The target is the ATP synthase F1 complex delta/epsilon subunit N-terminal domain-containing protein from the Parcubacteria group.

Target sequence: MYLHIYTLAKPVFFEEAQSVRLKTAVGELTILDNHRPLIAPVEKGTITVVDKRGKESTFETEGGTLEVRAGNEVNILAG

Starting nanobody, numbered sequentially along the chain: EVQLVESGGGVVQPGGSLRLSCVASRIDFSSYGWAWYRQTPGNQRDWLATIFSSGRTNYADSVKGRFTVSRDNAKNTVYLQMNSLRPEDTALYYCRDGRDGYWGQGTLVTVSS

Folding the sequences together gives this model.
Amino acid sequence: MYLHIYTLAKPVFFEEAQSVRLKTAVGELTILDNHRPLIAPVEKGTITVVDKRGKESTFETEGGTLEVRAGNEVNILAG
Amino acid sequence: EVQLVESGGGVVQPGGSLRLSCVASRIDFSSYGWAWYRQTPGNQRDWLATIFSSGRTNYADSVKGRFTVSRDNAKNTVYLQMNSLRPEDTALYYCRDGRDGYWGQGTLVTVSS
């Protein structure tokens, strides 16, 4: 998936990723390649990204929005 | 230490074209995504374009159709082709890696008649 993580409407992290794990209103969610389109609120917590090489990066958020688009695009607006 | 060096800036008339280059050293260039930003005096750096390690690209609405980002992994270089330049494109242009937040020193583009 082509992942951008944004703050204040500009990207601060952009890599191809194999997974992103985050907390949503309905529980913890792991997004993998080609996930169906989805928009969900992101809750306070840790966003964990694993890139295509297996390297893990973490980001703390106070909340935000997850958007999964067609074409394997994933955007996270992190507050 | 990682170094990013932008070049290719200059003075150009409205409607003209420039190609910017960013050469990266001491980094596994091909495994990173790369992006271009620009900054005008008194303002924050604005994102323009991203190119992923696969070659997939994304653009800000303000530059779609005029700017093209590309990469040459053999030369550890990311490019920004700028066409149909306007006076409002006058700025200091920077490249950035997609993970660790390294920046170059910037290259100045001035668009004036």

Every structure here, and every verdict on binding, is computed rather than measured.

## Design 1: Lysine at 99

The binder's Arg99, in CDR3, forms salt bridges with target Glu15 and Asp51, hydrogen-bonds to Ser57 and lies against Phe13. With lysine in its place, is predicted binding tighter, looser or the same?

Result: Looser, so the starting nanobody remains the parent. No reliable pose emerges, but positive charge alone seems insufficient.

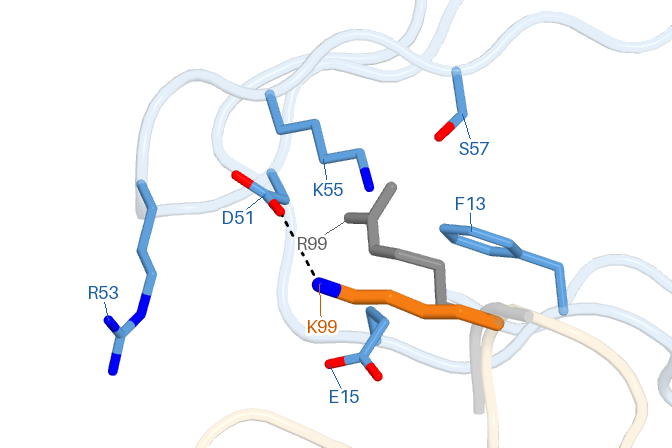
Lysine (orange) in place of Arg99 (gray), with target Phe13, Glu15, Asp51 and Ser57 (blue). The close-ups each come from a single predicted structure, whose polar contacts are dashed; only those that persist from model to model count as bonds in the text.

## Design 2: Serine at 33

In CDR1, Gly33 hydrogen-bonds through its backbone to target Glu15. Is serine in its place worth pursuing?

Result: Yes, it is predicted to bind better and becomes the parent. Serine keeps that bond, adds another to Glu15 and nestles against Phe14 and Glu15. This probably outweighs the contacts lost by binder Phe52 and Arg99.

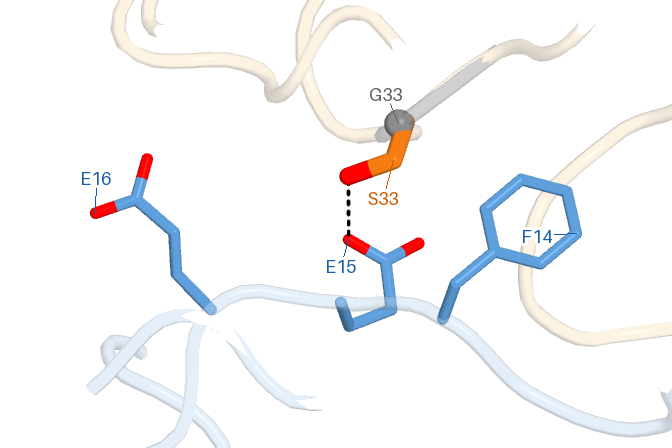
Serine in place of Gly33, with target Phe14, Glu15 and Glu16.

## Design 3: Threonine at 31

Ser31 of CDR1 touches and hydrogen-bonds to target Arg53. What does threonine in its place do to affinity?

Result: Nothing meaningful; predicted affinity holds steady and the parent stays. Threonine only grazes Glu15 and Arg53, suggesting that serine's bond matters little.

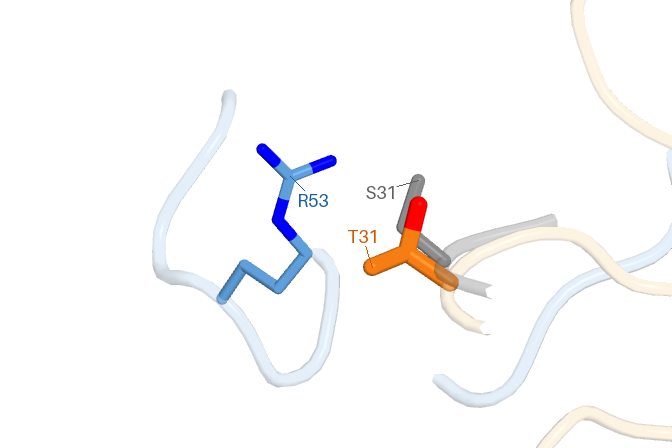
Threonine in place of Ser31, with target Arg53.

## Design 4: Phenylalanine at 58

Asn58 of CDR2 rests against target His4. What is your verdict on phenylalanine in its place: tighter, looser or the same?

Result: Tighter, by prediction, and the swap is kept. The ring spans target Tyr2, His4 and Glu73. Broader packing apparently repays the loss of binder Arg56's salt bridge to Glu73.

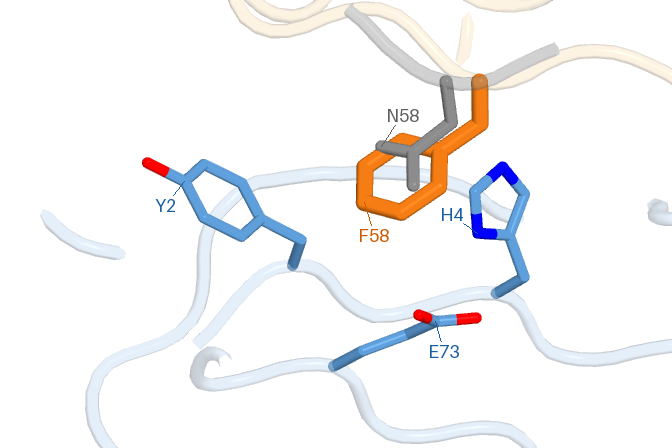
Phenylalanine in place of Asn58, with target Tyr2, His4 and Glu73.

## Design 5: Glutamate at 99

The binder's Arg99 pairs with target Asp51 but sits near the similarly charged Lys55. Is glutamate in its place worth pursuing?

Result: No, it is predicted to bind worse. Glutamate forms salt bridges with target Arg53 and Lys55, but repulsion from Glu15 and Asp51 likely costs more.

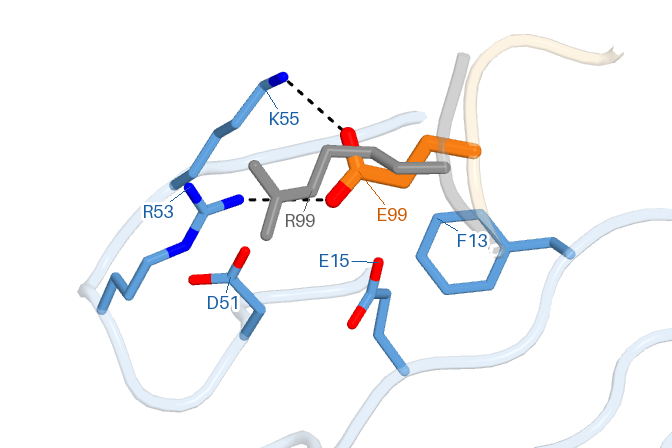
Glutamate in place of Arg99, with target Glu15, Asp51, Arg53 and Lys55.

## Design 6: Alanine at 98

Gly98 of CDR3 shares a backbone-to-backbone hydrogen bond with target Phe14. What does alanine in its place do to affinity?

Result: It lowers predicted affinity sharply, leaving no dependable pose. Perhaps the close approach of the backbones leaves no room even for a methyl group.

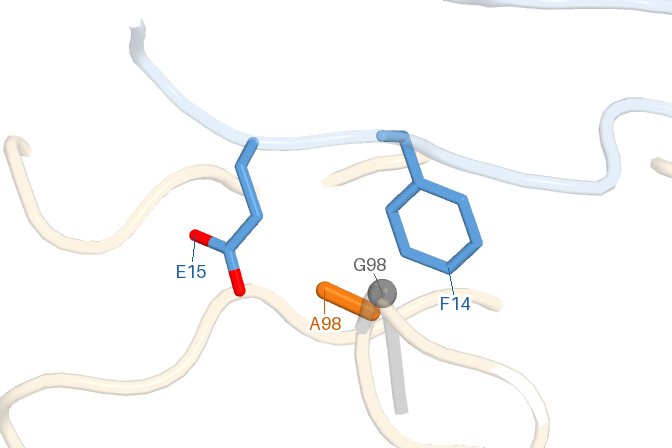
Alanine in place of Gly98, with target Phe14 and Glu15.

## Design 7: Leucine at 50

Thr50 of CDR2 touches target His4 and Phe14, hydrogen-bonding to the histidine. With leucine in its place, is binding tighter, looser or unchanged?

Result: Looser, as modelled. Leucine retains only Phe14, and several contacts elsewhere disappear. A small hydroxyl-bearing side chain probably suits His4 better.

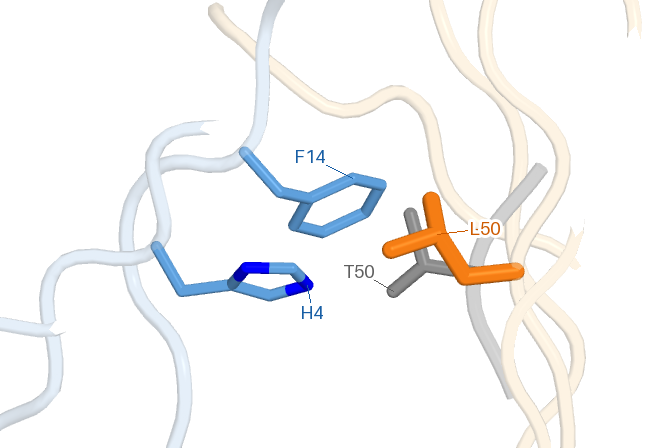
Leucine in place of Thr50, with target His4 and Phe14.

## Design 8: Methionine at 58

The parent's Phe58 covers target Tyr2, His4 and Glu73. Is methionine in its place worth pursuing?

Result: No, computed binding is worse. Methionine misses Tyr2, and although binder Arg56 regains its salt bridge, a flat ring seems the better fit.

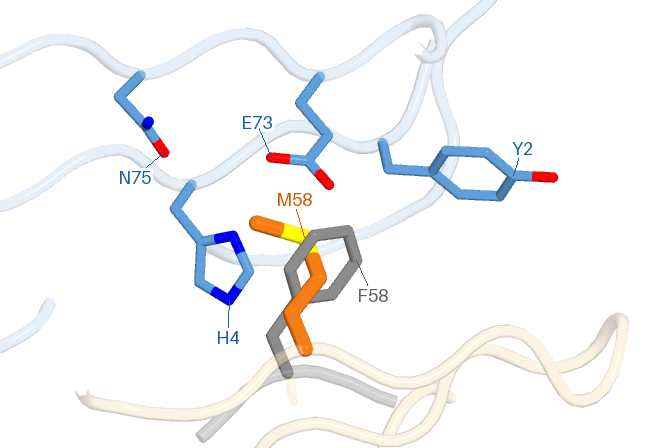
Methionine in place of Phe58, with target Tyr2, His4 and Glu73.

## Design 9: Leucine at 98

Recall that binder Gly98 bonds to the backbone of target Phe14. What does leucine in its place do to affinity?

Result: Predicted affinity falls steeply, and the binder cannot be placed with confidence. As with alanine, crowding is a plausible cause.

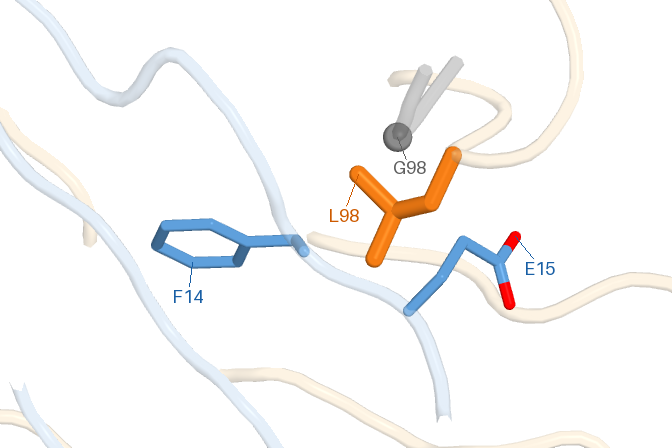
Leucine in place of Gly98, with target Phe14 and Glu15.

## Design 10: Phenylalanine at 35

Ala35 of CDR1 sits against target Phe14. Does phenylalanine in its place make binding tighter, looser or the same?

Result: Far looser, by prediction. With no trustworthy pose, there are no contacts to explain the drop.

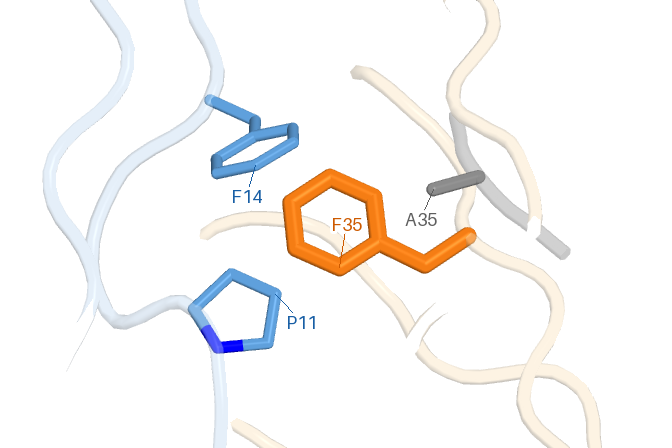
Phenylalanine in place of Ala35, with target Pro11 and Phe14.

## Design 11: Tyrosine at 31

In this parent, Ser31 simply leans on target Arg53. Is tyrosine in its place worth pursuing?

Result: Yes, modelled binding improves, giving a new parent. Tyrosine keeps the Arg53 contact and hydrogen-bonds to target Asp51, probably because it reaches farther than serine or threonine.

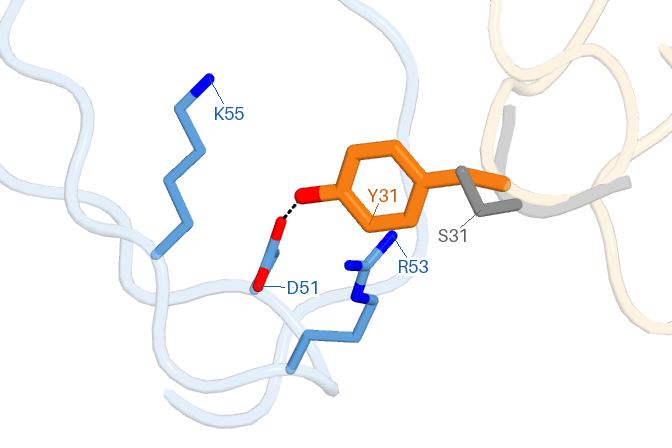
Tyrosine in place of Ser31, with target Asp51, Arg53 and Lys55.

## Design 12: Phenylalanine at 99

Binder Arg99 lies along target Phe13 and Glu15, pairs with Asp51 and bonds to Ser57. What does phenylalanine in its place do to affinity?

Result: It greatly lowers predicted affinity. The ring touches target Phe13 and Lys55, but packing apparently cannot replace the salt bridge and hydrogen bond.

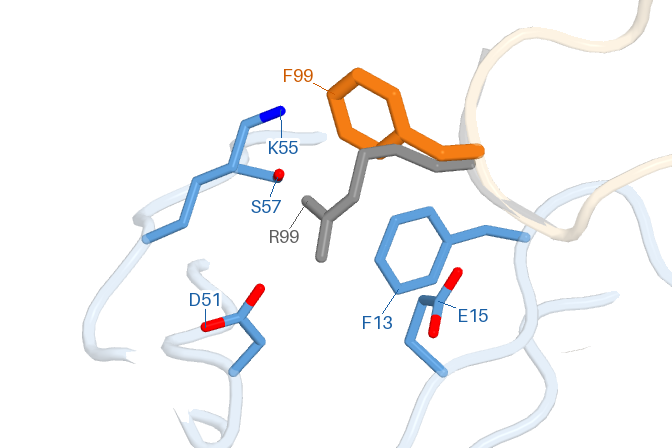
Phenylalanine in place of Arg99, with target Phe13, Asp51, Lys55 and Ser57.

## Design 13: Histidine at 54

Ser54 of CDR2 hydrogen-bonds to target Glu16 through both backbone and side chain. Your verdict on histidine in its place: tighter, looser or the same?

Result: Much looser, as computed. Histidine touches and bonds to Glu16, but the backbone bond is gone. Its bulk may stop the loop from cradling the carboxylate.

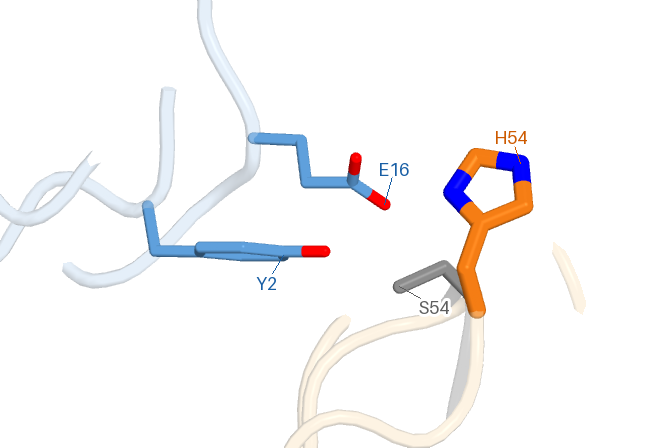
Histidine in place of Ser54, with target Tyr2 and Glu16.

## Design 14: Threonine at 33

The parent's Ser33 hydrogen-bonds to target Glu15 and the backbone of Phe14. Is threonine in its place worth pursuing?

Result: No, it is predicted to bind far worse. The Glu15 bonds survive, but the Phe14 bond goes, and binder Tyr37 and Trp47 lose contacts with target Pro11. The extra methyl may shift the binder's seating.

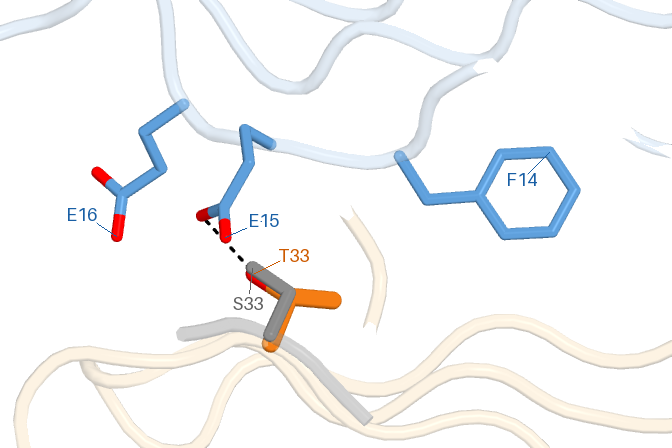
Threonine in place of Ser33, with target Phe14, Glu15 and Glu16.

## Design 15: Methionine at 98

Binder Gly98 still meets target Phe14 backbone to backbone. What does flexible methionine in its place do to affinity?

Result: It lowers computed affinity severely, with no convincing pose. Taken with alanine and leucine, this suggests a need for glycine's small size or backbone freedom.

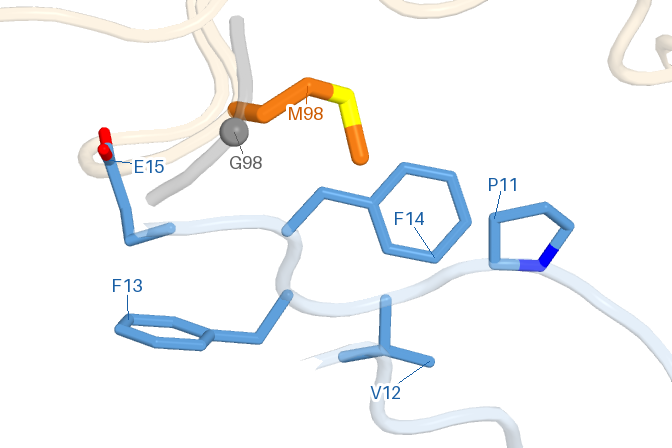
Methionine in place of Gly98, with target Pro11 through Glu15.

## Design 16: Serine at 32

Tyr32 of CDR1 only brushes target Glu15. With serine in its place, is binding tighter, looser or the same?

Result: Looser, by prediction. Serine also just skims Glu15, but its neighbours Tyr31 and Ser33 lose hydrogen bonds to the target. The ring probably braces the loop.

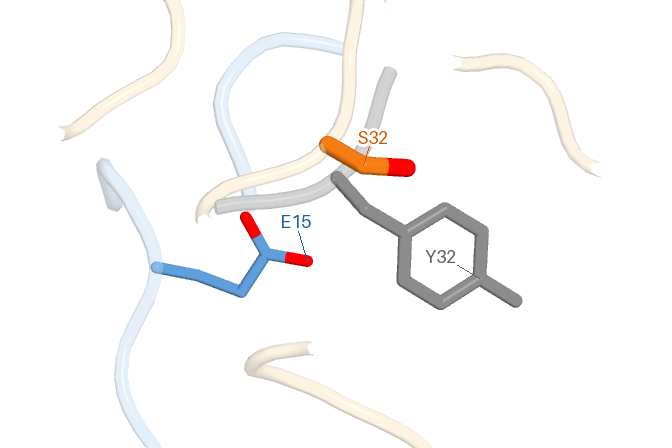
Serine in place of Tyr32, with target Glu15.

## Design 17: Phenylalanine at 35 revisited

The parent now carries Tyr31, and its Ala35 still touches target Phe14. Is phenylalanine in place of Ala35 worth pursuing here?

Result: Not for binding, which is predicted to be about unchanged, so alanine stays. The ring contacts target Pro11 and Phe14, while binder Tyr37 loses its bond to Pro11, perhaps an even trade. The contacts do not explain why this swap fares so differently in the earlier parent.

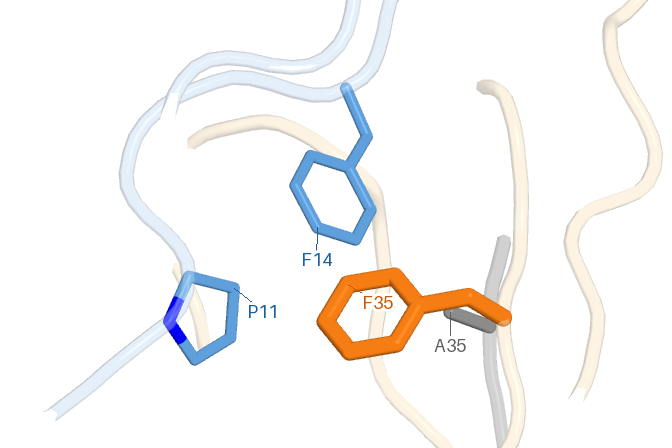
Phenylalanine in place of Ala35, with target Pro11 and Phe14.

## Design 18: Tyrosine at 52

Phe52 of CDR2 lies among target Tyr2, His4, Phe14, Glu15 and Glu16. What does tyrosine in its place do to affinity?

Result: It raises predicted affinity, and the swap is kept. Tyrosine gives up His4 and Phe14 but hydrogen-bonds to the backbone of target Leu3. That bond likely supplies the gain, though contacts around target Pro11 also rearrange.

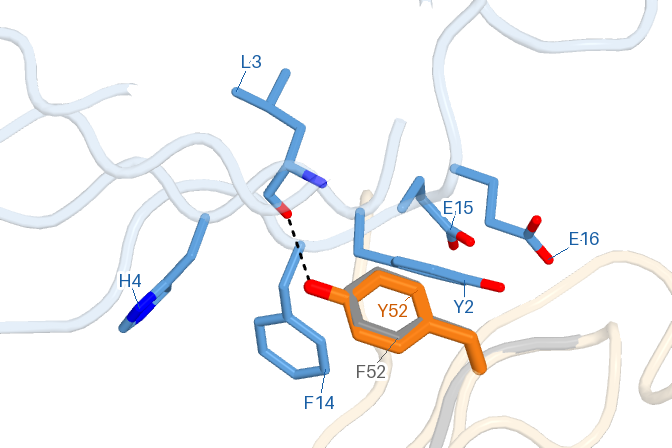
Tyrosine in place of Phe52, with target Tyr2, Leu3, His4 and Phe14 through Glu16.

## What the predictions favor

The best design carries Tyr31, Ser33, Tyr52 and Phe58, and is predicted to bind far better than the starting nanobody.

Final sequence: EVQLVESGGGVVQPGGSLRLSCVASRIDFSYYSWAWYRQTPGNQRDWLATIYSSGRTFYADSVKGRFTVSRDNAKNTVYLQMNSLRPEDTALYYCRDGRDGYWGQGTLVTVSS

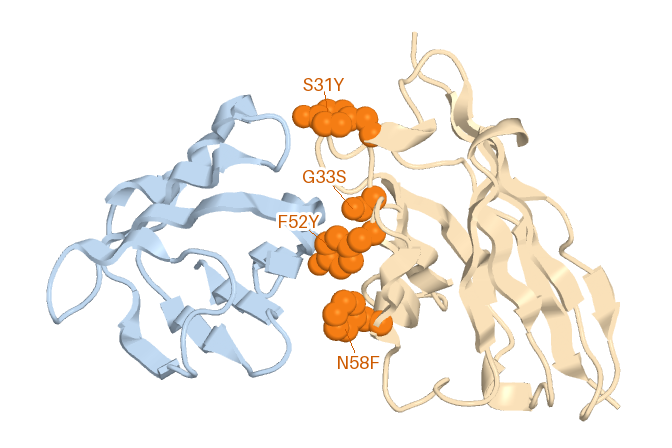
The final complex, with the target pale blue, the binder pale orange and the changed side chains as orange spheres.

Along the target strand bearing Phe14, Glu15 and Glu16, the predictions favor small binder residues that hydrogen-bond at close range: Gly98, Ser33 and Ser54, with compact Thr50 alongside. Around them, they favor aromatics: Phe58 against target Tyr2 and Glu73, Tyr52 reaching the Leu3 backbone, Tyr31 reaching Asp51, and Tyr32 apparently supporting CDR1. At binder position 99, arginine is preferred, combining packing with a salt bridge to target Asp51.

They argue against adding a side chain at 98, enlarging Ser33, Thr50 or Ser54, and removing the rings at 32 or 58. Even conservative swaps deserve caution, since lysine at 99 and threonine at 33 both weaken predicted binding.